The target was the sulfurtransferase complex subunit TusB from a Halieaceae bacterium.

Target sequence: MVLHMLYGMEQLPECAALLTSADTVIVMEPATITIDSNTLSSLPCPAFALDTAALTTPDDENLPRIDVAKWVELTSRYSHSMTWR

Starting antibody Fv, numbered sequentially along the heavy (H:) and light (L:) chains: VH: QVQLQESGPGLVKPSETLSLTCTVSGGSISEGGLNWGWIRQPPGKGLEWIGSIFNTVIPTYNPSLKSRVTISVDTSKNQFSLKMNSMTAADTAVYYCARFRFGDGDYDDDDDDDSSNYWGQGTLVTVSS VL: QSALTQPPSVSGAPGQRVAISCTGSSANMRYGGNLHWYQQLPRTAPKLLIYGNSNRSSGVPDRFSGSQSGTSASLVITGLQPEDEADYFCQSSRFYNAILVFGTGTKVTVL

Predicted structure:
């Protein structure tokens, strides 16, 4: 079970190739990352966007948003993490 | 083996708030990758997902119920709870708590992963004057 | 929120084959490997039969099988037995936003 922190779109294909249904993805900089609906529908696990900037979209439009406090708490549920830059 | 048990009132007056608690035994609610949910079934009808809390951190709700539902966790008691405001006769149902795993290729091929045993027995909640 | 559509009932004699369809919108059904099937005996909680479209839960006989193609899925019971008389529900989830959707349910009657 791995928590994946995705910083850039360039790394998404490699990240997605390693995902299992037990994993979770956090998009760390959602203002710079656009994931189309076909890619979202192919993910085998939950994905969230970190709300570190003034986001204007509702949580349920593309990716559910989490704040920094929820992100920190979520990290305590996983013994392993990967960062994709 | 994980077991779930619902507790709470069987009778609620119209306009009042339902509060139910699910007590988990035989496993930790804080185990990662798990979704802890509430489902209801009106008598003689189908199953309706109310909401879930992912990793005890992130609640997600049925859009049709979202405005009046809250799910919370007490990890120290190994419990999660449902609060549903503004109850009406249409909310009369059996309420279940359950644990969900997502997708194929998760841990279901382990002996501990028989998710058929990860529903509570259900509790009937009647909304009546 | 749309439920997944199932026939209200199907029936068969002991030893026969029955099939239960489950259909939904593209949004609810596109996640291959995430459709589940539950059996609900009278006055009991649902029990998981099939997870991830086609994998049998522990202790489920091999006469139960599941499959999915596009926006349609099927649960098949071969060699129908009297104890198979129950309600059956499909369930999907949208992994990227964690929304769960149940089917409308199918009553299986053993004649």

All structures and outcomes reported here were computed, and remain predictions unverified by measurement.

For the H:glycine 33 to asparagine variant, predicted affinity rose relative to the starting design. The glycine, in CDR-H1, had only grazed Met1 and Tyr78 (unprefixed residues belong to the target). Asparagine rested against Ala22 and hydrogen-bonded to Tyr78 and the backbone of Ser21, Ala22 and Asp23, suggesting that its amide suited this polar stretch of loop. The pose shifted, bringing H:Val57 and H:Ile58 against Leu74 while loosening the packing of H:Asn55. This variant became the working design.

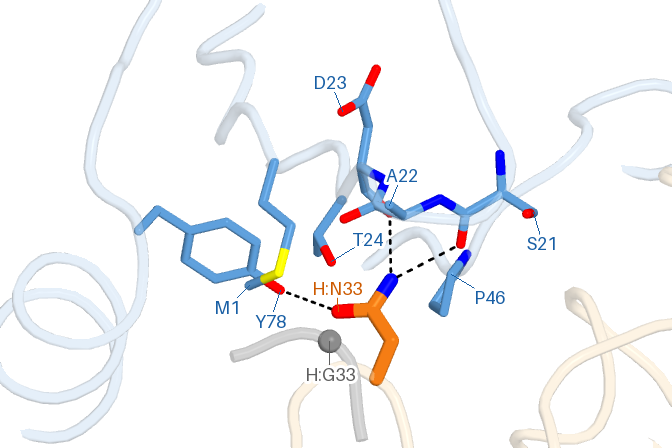
H:glycine 33 to asparagine, with the old residue in gray, the new in orange and target residues, including Ser21, Ala22, Asp23 and Tyr78, in blue. In every panel, a dashed line is a polar contact in that particular model; only those that persist from model to model count as bonds in the text.

L:phenylalanine 95 to leucine amounted to a downgrade in predicted binding. In the working design, this CDR-L3 ring lay against Leu40, Asn62, Leu63 and Pro64. Leucine met only Pro44 in a shifted pose, apparently unable to cover the same surface, and was not kept.

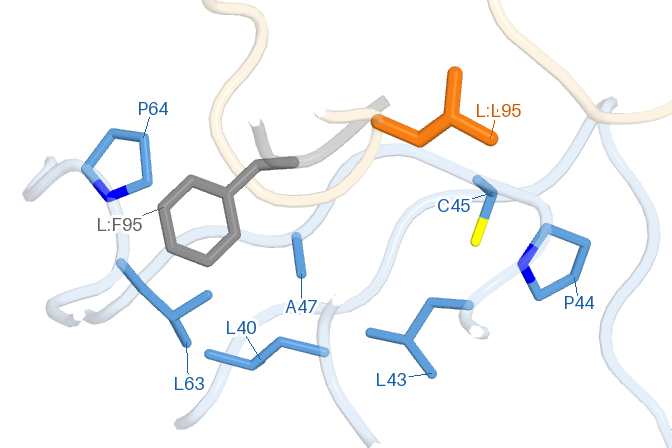
L:phenylalanine 95 to leucine, with target Leu40, Pro44, Leu63 and Pro64.

The modelled effect of L:phenylalanine 95 to isoleucine on binding was negative. Isoleucine left the ring's site for Pro44 and Cys45 as the pose moved. Neighbouring L:Tyr96 lost those residues but gained Leu40, Ser41 and a backbone hydrogen bond with Ala47. The exchange seemingly did not compensate, and phenylalanine stayed.

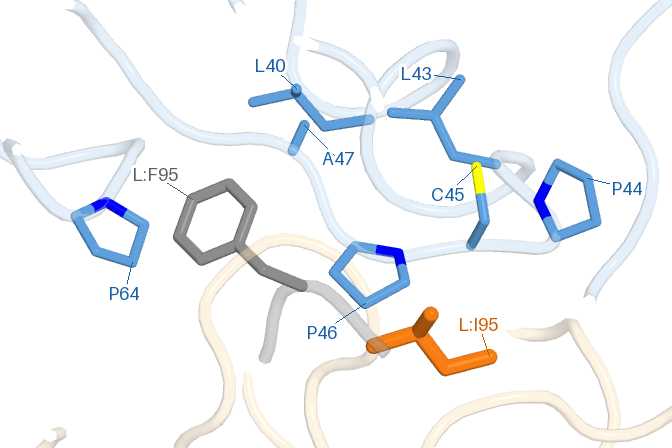
L:phenylalanine 95 to isoleucine, with target Pro44, Cys45 and Ala47.

Together, H:valine 57 to lysine, L:arginine 30 to tyrosine and L:phenylalanine 95 to isoleucine left the antibody a far weaker predicted binder, and were discarded. H:Val57 had lain along the helix bearing Lys70, Glu73, Leu74 and Arg77, and L:Arg30 had hydrogen-bonded to Ser37. The variant could not be placed reliably, so its contacts were unknown. Repulsion of the new lysine by Lys70 and Arg77 was plausible but not isolated.

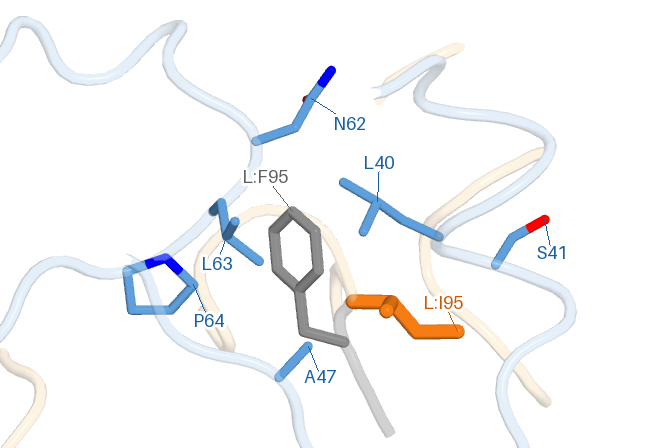
L:phenylalanine 95 to isoleucine, with the variant overlaid on the earlier pose beside target Leu40, Asn62, Leu63 and Pro64.

In the variant combining L:phenylalanine 95 to isoleucine, L:tyrosine 96 to alanine and L:alanine 98 to glutamine, predicted recognition of the target improved over the working design. L:Ile95 took over Pro44 and Cys45, formerly covered by the tyrosine. L:Ala96 sat against Leu43 and made a main-chain hydrogen bond with Ala47, while L:Gln98 reached Pro46 and Phe48, where alanine had merely brushed Pro64. L:Asn97 also bonded to the Asn62 backbone. Because isoleucine alone had been unfavorable, the gain appeared to require one or both of its companions. All three were carried forward.

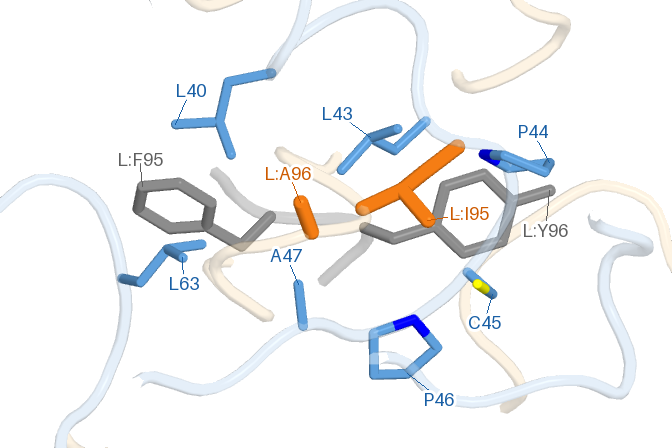
L:tyrosine 96 to alanine and L:phenylalanine 95 to isoleucine, with target Leu43, Pro44, Cys45 and Ala47.

For the H:asparagine 55 to arginine variant, computed affinity fell below that of the working design. The CDR-H2 asparagine had leaned on Leu74 and Arg77 and hydrogen-bonded to Tyr78. Arginine kept the main-chain bond to Arg77 and added one to that residue's backbone, but lost the original packing and only rested against Tyr78. A long, positive side chain may have fitted poorly beside Arg77, and asparagine was retained.

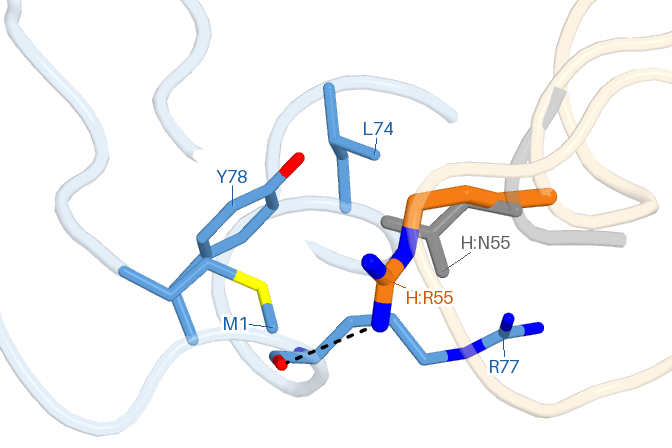
H:asparagine 55 to arginine, with target Leu74, Arg77 and Tyr78.

L:isoleucine 95 to methionine represented a large downgrade in modelled binding and was rejected. Methionine held Pro44 but lost Cys45. Its flexible, unbranched chain may have fitted this loop less snugly, although so small a change in contacts did not explain the size of the decline.

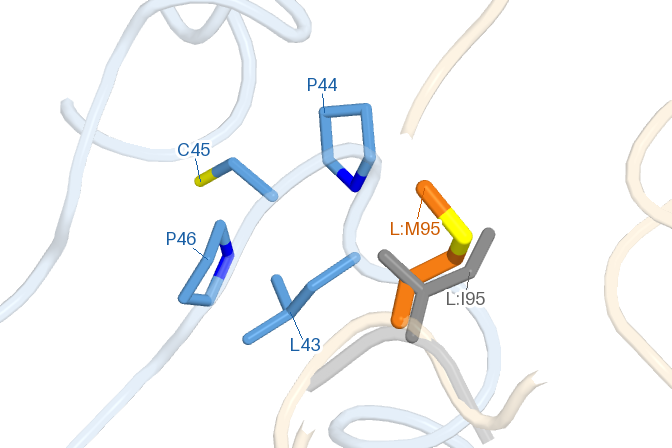
L:isoleucine 95 to methionine, with target Pro44 and Cys45.

The predicted effect of H:phenylalanine 54 to valine on binding was strongly negative. The CDR-H2 ring had spanned a hydrophobic patch formed by Pro46, Phe48 and Leu74. Valine, probably too short to reach it, made no lasting contact with the target, and phenylalanine remained.

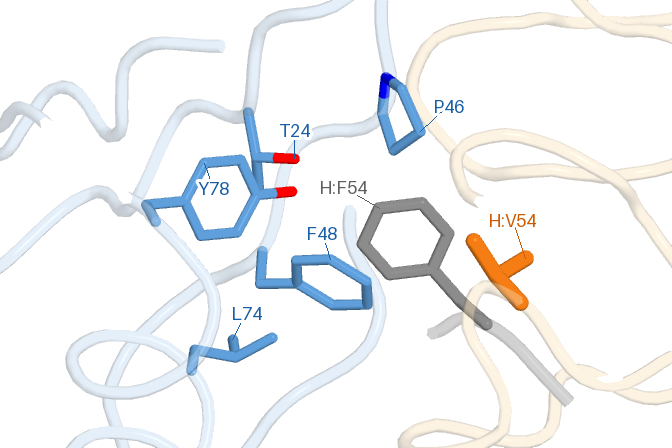
H:phenylalanine 54 to valine, with target Pro46, Phe48 and Leu74.

H:asparagine 55 to leucine left the antibody about as good a binder in the model. Leucine preserved the main-chain bond to Arg77 and replaced the hydrogen bond to Tyr78 with nonpolar contact, while packing against Leu74 and Arg77 lapsed. A neutral residue of similar size thus seemed sufficient, but the working design was unchanged.

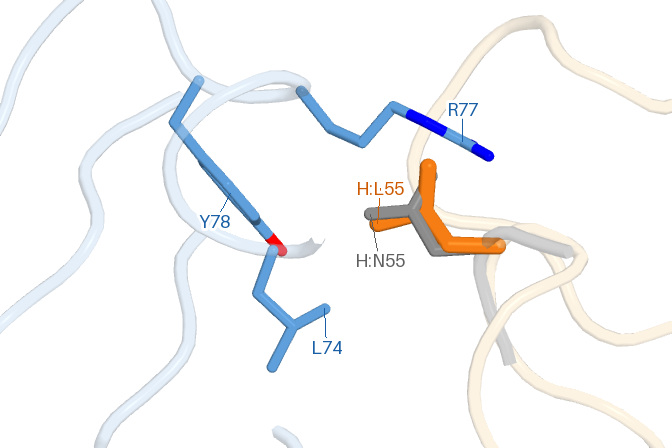
H:asparagine 55 to leucine, with target Leu74, Arg77 and Tyr78.

In the H:glycine 105 to asparagine variant, predicted recognition roughly equalled that of the working design. This CDR-H3 glycine had only skimmed Ser21, and asparagine found no stable partner, consistent with a peripheral position. The substitution was not adopted.

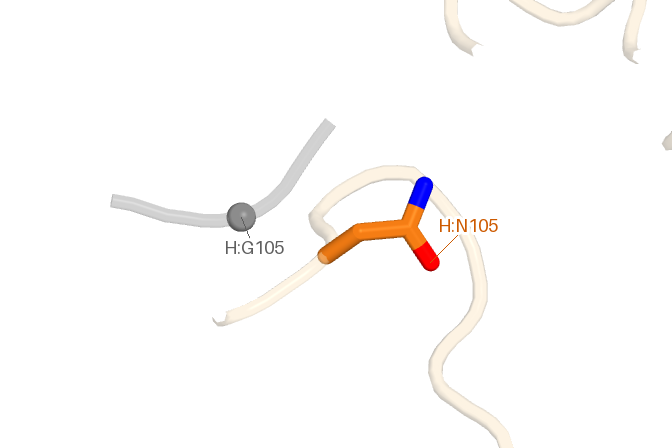
H:glycine 105 to asparagine, with the old binder overlaid on the new pose and no target residue near enough to draw.

For the variant carrying H:asparagine 55 to aspartate, L:arginine 30 to lysine and L:alanine 96 to leucine, predicted affinity fell sharply. Aspartate kept the asparagine's contacts and added a salt bridge with Arg77. Lysine, however, lost the hydrogen bonds that the CDR-L1 arginine had made to Asn38 and Ser41. Leucine gave up Leu43 and the Ala47 backbone bond for Leu40, Ser41 and Glu61. The light-chain losses were the likelier cause, though neither was isolated, and nothing was kept.

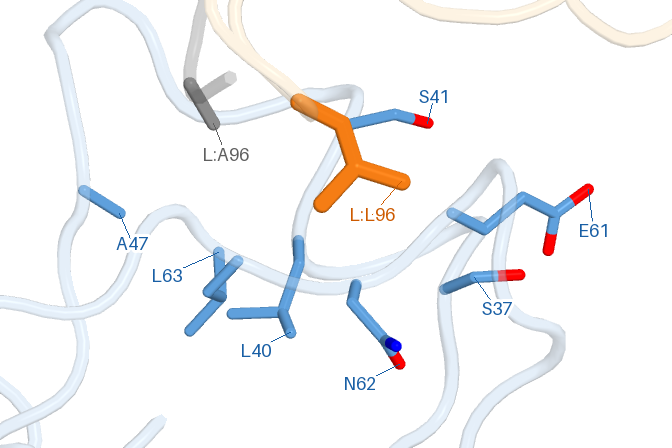
L:alanine 96 to leucine, with target Leu40, Ser41, Ala47 and Glu61.

H:threonine 56 to asparagine, L:alanine 96 to serine and L:asparagine 97 to leucine were jointly a downgrade in expected binding and were set aside. Serine preserved the alanine's contacts and bonded to the Leu40 backbone. H:Asn56 lost the threonine's hydrogen bond to Arg77, and L:Leu97 traded the Asn62 backbone bond for contact with Glu61 and Leu63. These losses may have outweighed the gains, which included a salt bridge between L:Arg94 and Glu61.

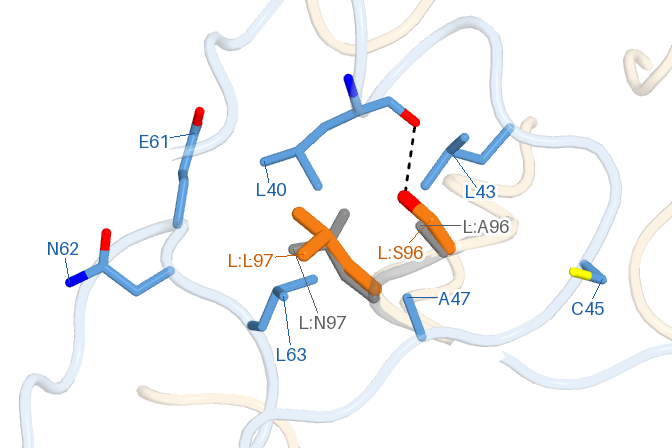
L:alanine 96 to serine and L:asparagine 97 to leucine, with target Leu40, Ala47, Glu61 and Asn62.

The computed effect of L:isoleucine 95 to serine on binding was severely negative. Serine hydrogen-bonded to the backbone of Ser41 and Leu43 but no longer covered Pro44 and Cys45, and L:Ala96 lost Leu43. Polar bonds appeared to be a poor replacement for nonpolar contact here, and isoleucine stayed.

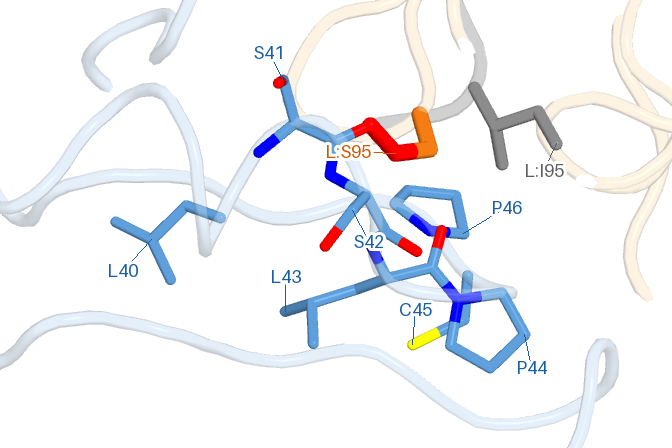
L:isoleucine 95 to serine, with target Ser41, Leu43, Pro44 and Cys45.

L:isoleucine 95 to proline made the antibody a weaker predicted binder and was not retained. Both residues lay against Pro44 and Cys45, so the contacts offered no explanation. Proline's constrained backbone may have strained CDR-L3.

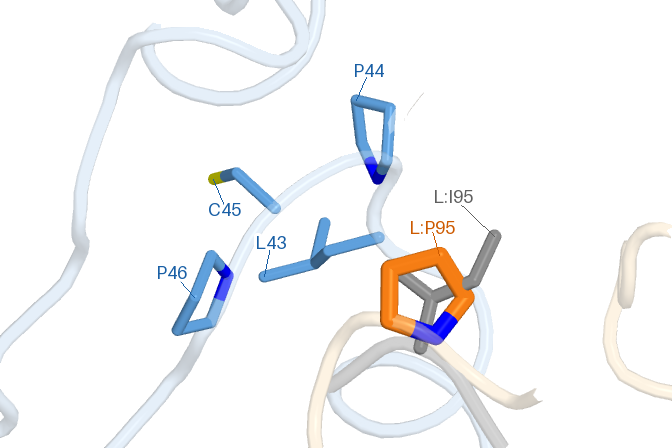
L:isoleucine 95 to proline, with target Pro44 and Cys45.

With L:alanine 96 to valine, L:asparagine 97 to serine and L:glutamine 98 to tyrosine, modelled recognition was poorer than in the working design. In a shifted pose, valine left Leu43 and Ala47 for Glu61 and Asn62, serine lost the Asn62 backbone bond, and L:Ile95 lost Pro44. Tyrosine bonded to the Ala47 backbone and met Phe48 and Pro64. Added bulk may have displaced the loop, and the set was dropped.

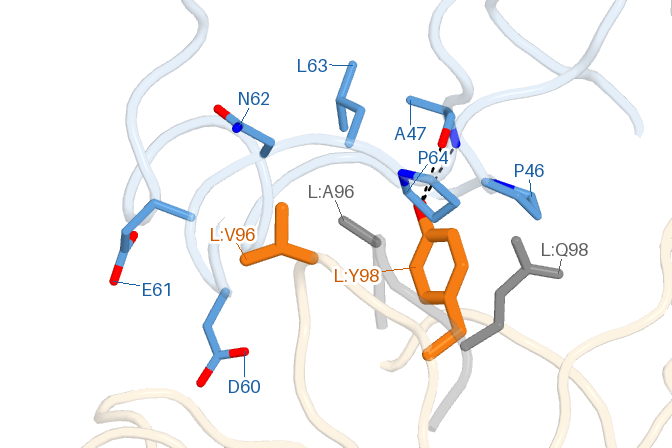
L:alanine 96 to valine and L:glutamine 98 to tyrosine, with the old binder overlaid on the new pose beside target Ala47, Glu61, Asn62 and Pro64.

For the H:isoleucine 58 to leucine variant, predicted affinity declined. Leucine kept Phe48, Ile66 and Leu74 and added Lys70, but H:Phe54 lost Leu74 and H:Asn33 no longer rested against Ala22. Altered branching may have disturbed nearby packing, though the contacts were inconclusive. Isoleucine was retained.

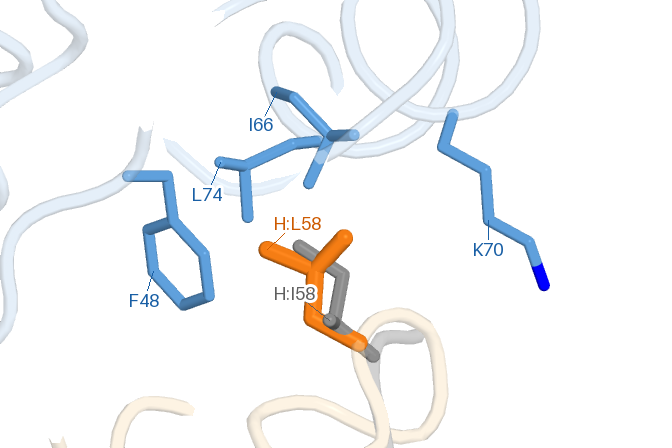
H:isoleucine 58 to leucine, with target Phe48, Ile66, Lys70 and Leu74.

H:glycine 32 to phenylalanine counted as an upgrade to predicted binding and entered the working design. The CDR-H1 glycine had scarcely reached Met1, whereas the ring settled against Met1, Arg77 and Tyr78, probably burying previously open surface. H:Asn33 gave up its packing with Met1 and Ala22, and framework residue H:Lys66 gained a salt bridge with Asp59.

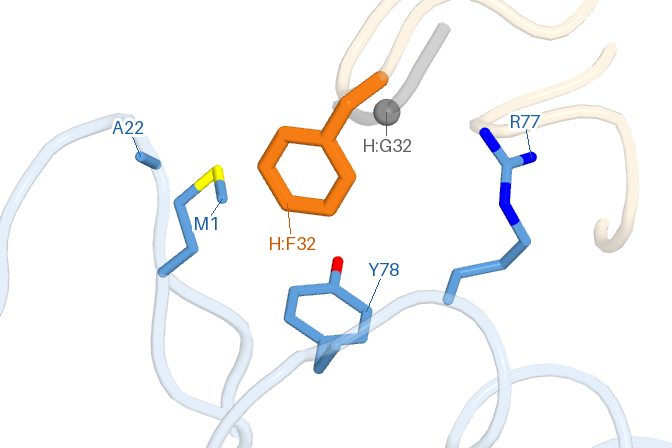
H:glycine 32 to phenylalanine, with target Met1, Arg77 and Tyr78.

The combined effect of H:serine 30 to asparagine, H:phenylalanine 54 to threonine and H:asparagine 55 to glycine on predicted binding was strongly negative. H:Asn30 lost the serine's main-chain bond to Arg77, and neither H:Thr54 nor H:Gly55 engaged the target steadily, forfeiting their predecessors' contacts with Pro46, Phe48, Leu74, Arg77 and Tyr78. The earlier valine variant suggested that losing the ring could have been enough, but the contributions were not separated. None was adopted.

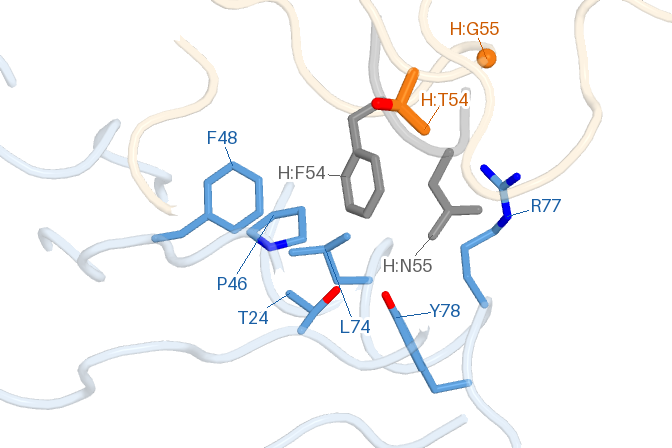
H:phenylalanine 54 to threonine and H:asparagine 55 to glycine, with target Pro46, Phe48, Leu74, Arg77 and Tyr78.

The best design carried H:Phe32, H:Asn33, L:Ile95, L:Ala96 and L:Gln98. It was predicted to bind far better than the starting antibody, and its interface was modelled with confidence.

Final sequence: VH: QVQLQESGPGLVKPSETLSLTCTVSGGSISEFNLNWGWIRQPPGKGLEWIGSIFNTVIPTYNPSLKSRVTISVDTSKNQFSLKMNSMTAADTAVYYCARFRFGDGDYDDDDDDDSSNYWGQGTLVTVSS VL: QSALTQPPSVSGAPGQRVAISCTGSSANMRYGGNLHWYQQLPRTAPKLLIYGNSNRSSGVPDRFSGSQSGTSASLVITGLQPEDEADYFCQSSRIANQILVFGTGTKVTVL

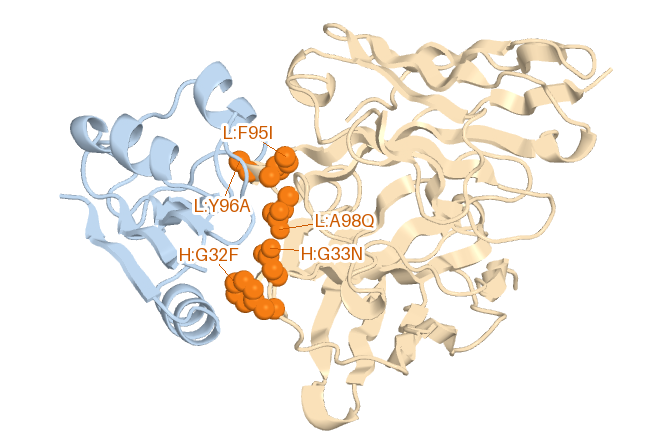
The final complex, with the target in pale blue, the binder in pale orange and side chains that differ from the start as orange spheres.

Overall, the predictions favored nonpolar coverage of the target, edged by hydrogen bonds to its backbone. In the heavy chain, this meant aromatic rings at H:54, over Pro46, Phe48 and Leu74, and at H:32, against Met1, Arg77 and Tyr78. It also meant an amide at H:33 for the Ser21 backbone and isoleucine at H:58 for Phe48 and Ile66. H:55 accepted a neutral, medium-sized residue, either asparagine or leucine.

In the light chain, the predictions favored isoleucine at L:95 against Pro44 and Cys45, but only as part of a set, with a small alanine at L:96 pairing with the Ala47 backbone and glutamine at L:98 over Pro46. They also supported keeping H:Thr56, H:Val57, L:Arg30 and L:Asn97, although these were changed only in combination. They argued against a small residue at H:54, arginine at H:55, leucine at H:58, and methionine, serine or proline at L:95. Less certainly, they disfavored leucine or valine at L:96, both of which appeared in weaker variants that lost that position's backbone bond to Ala47.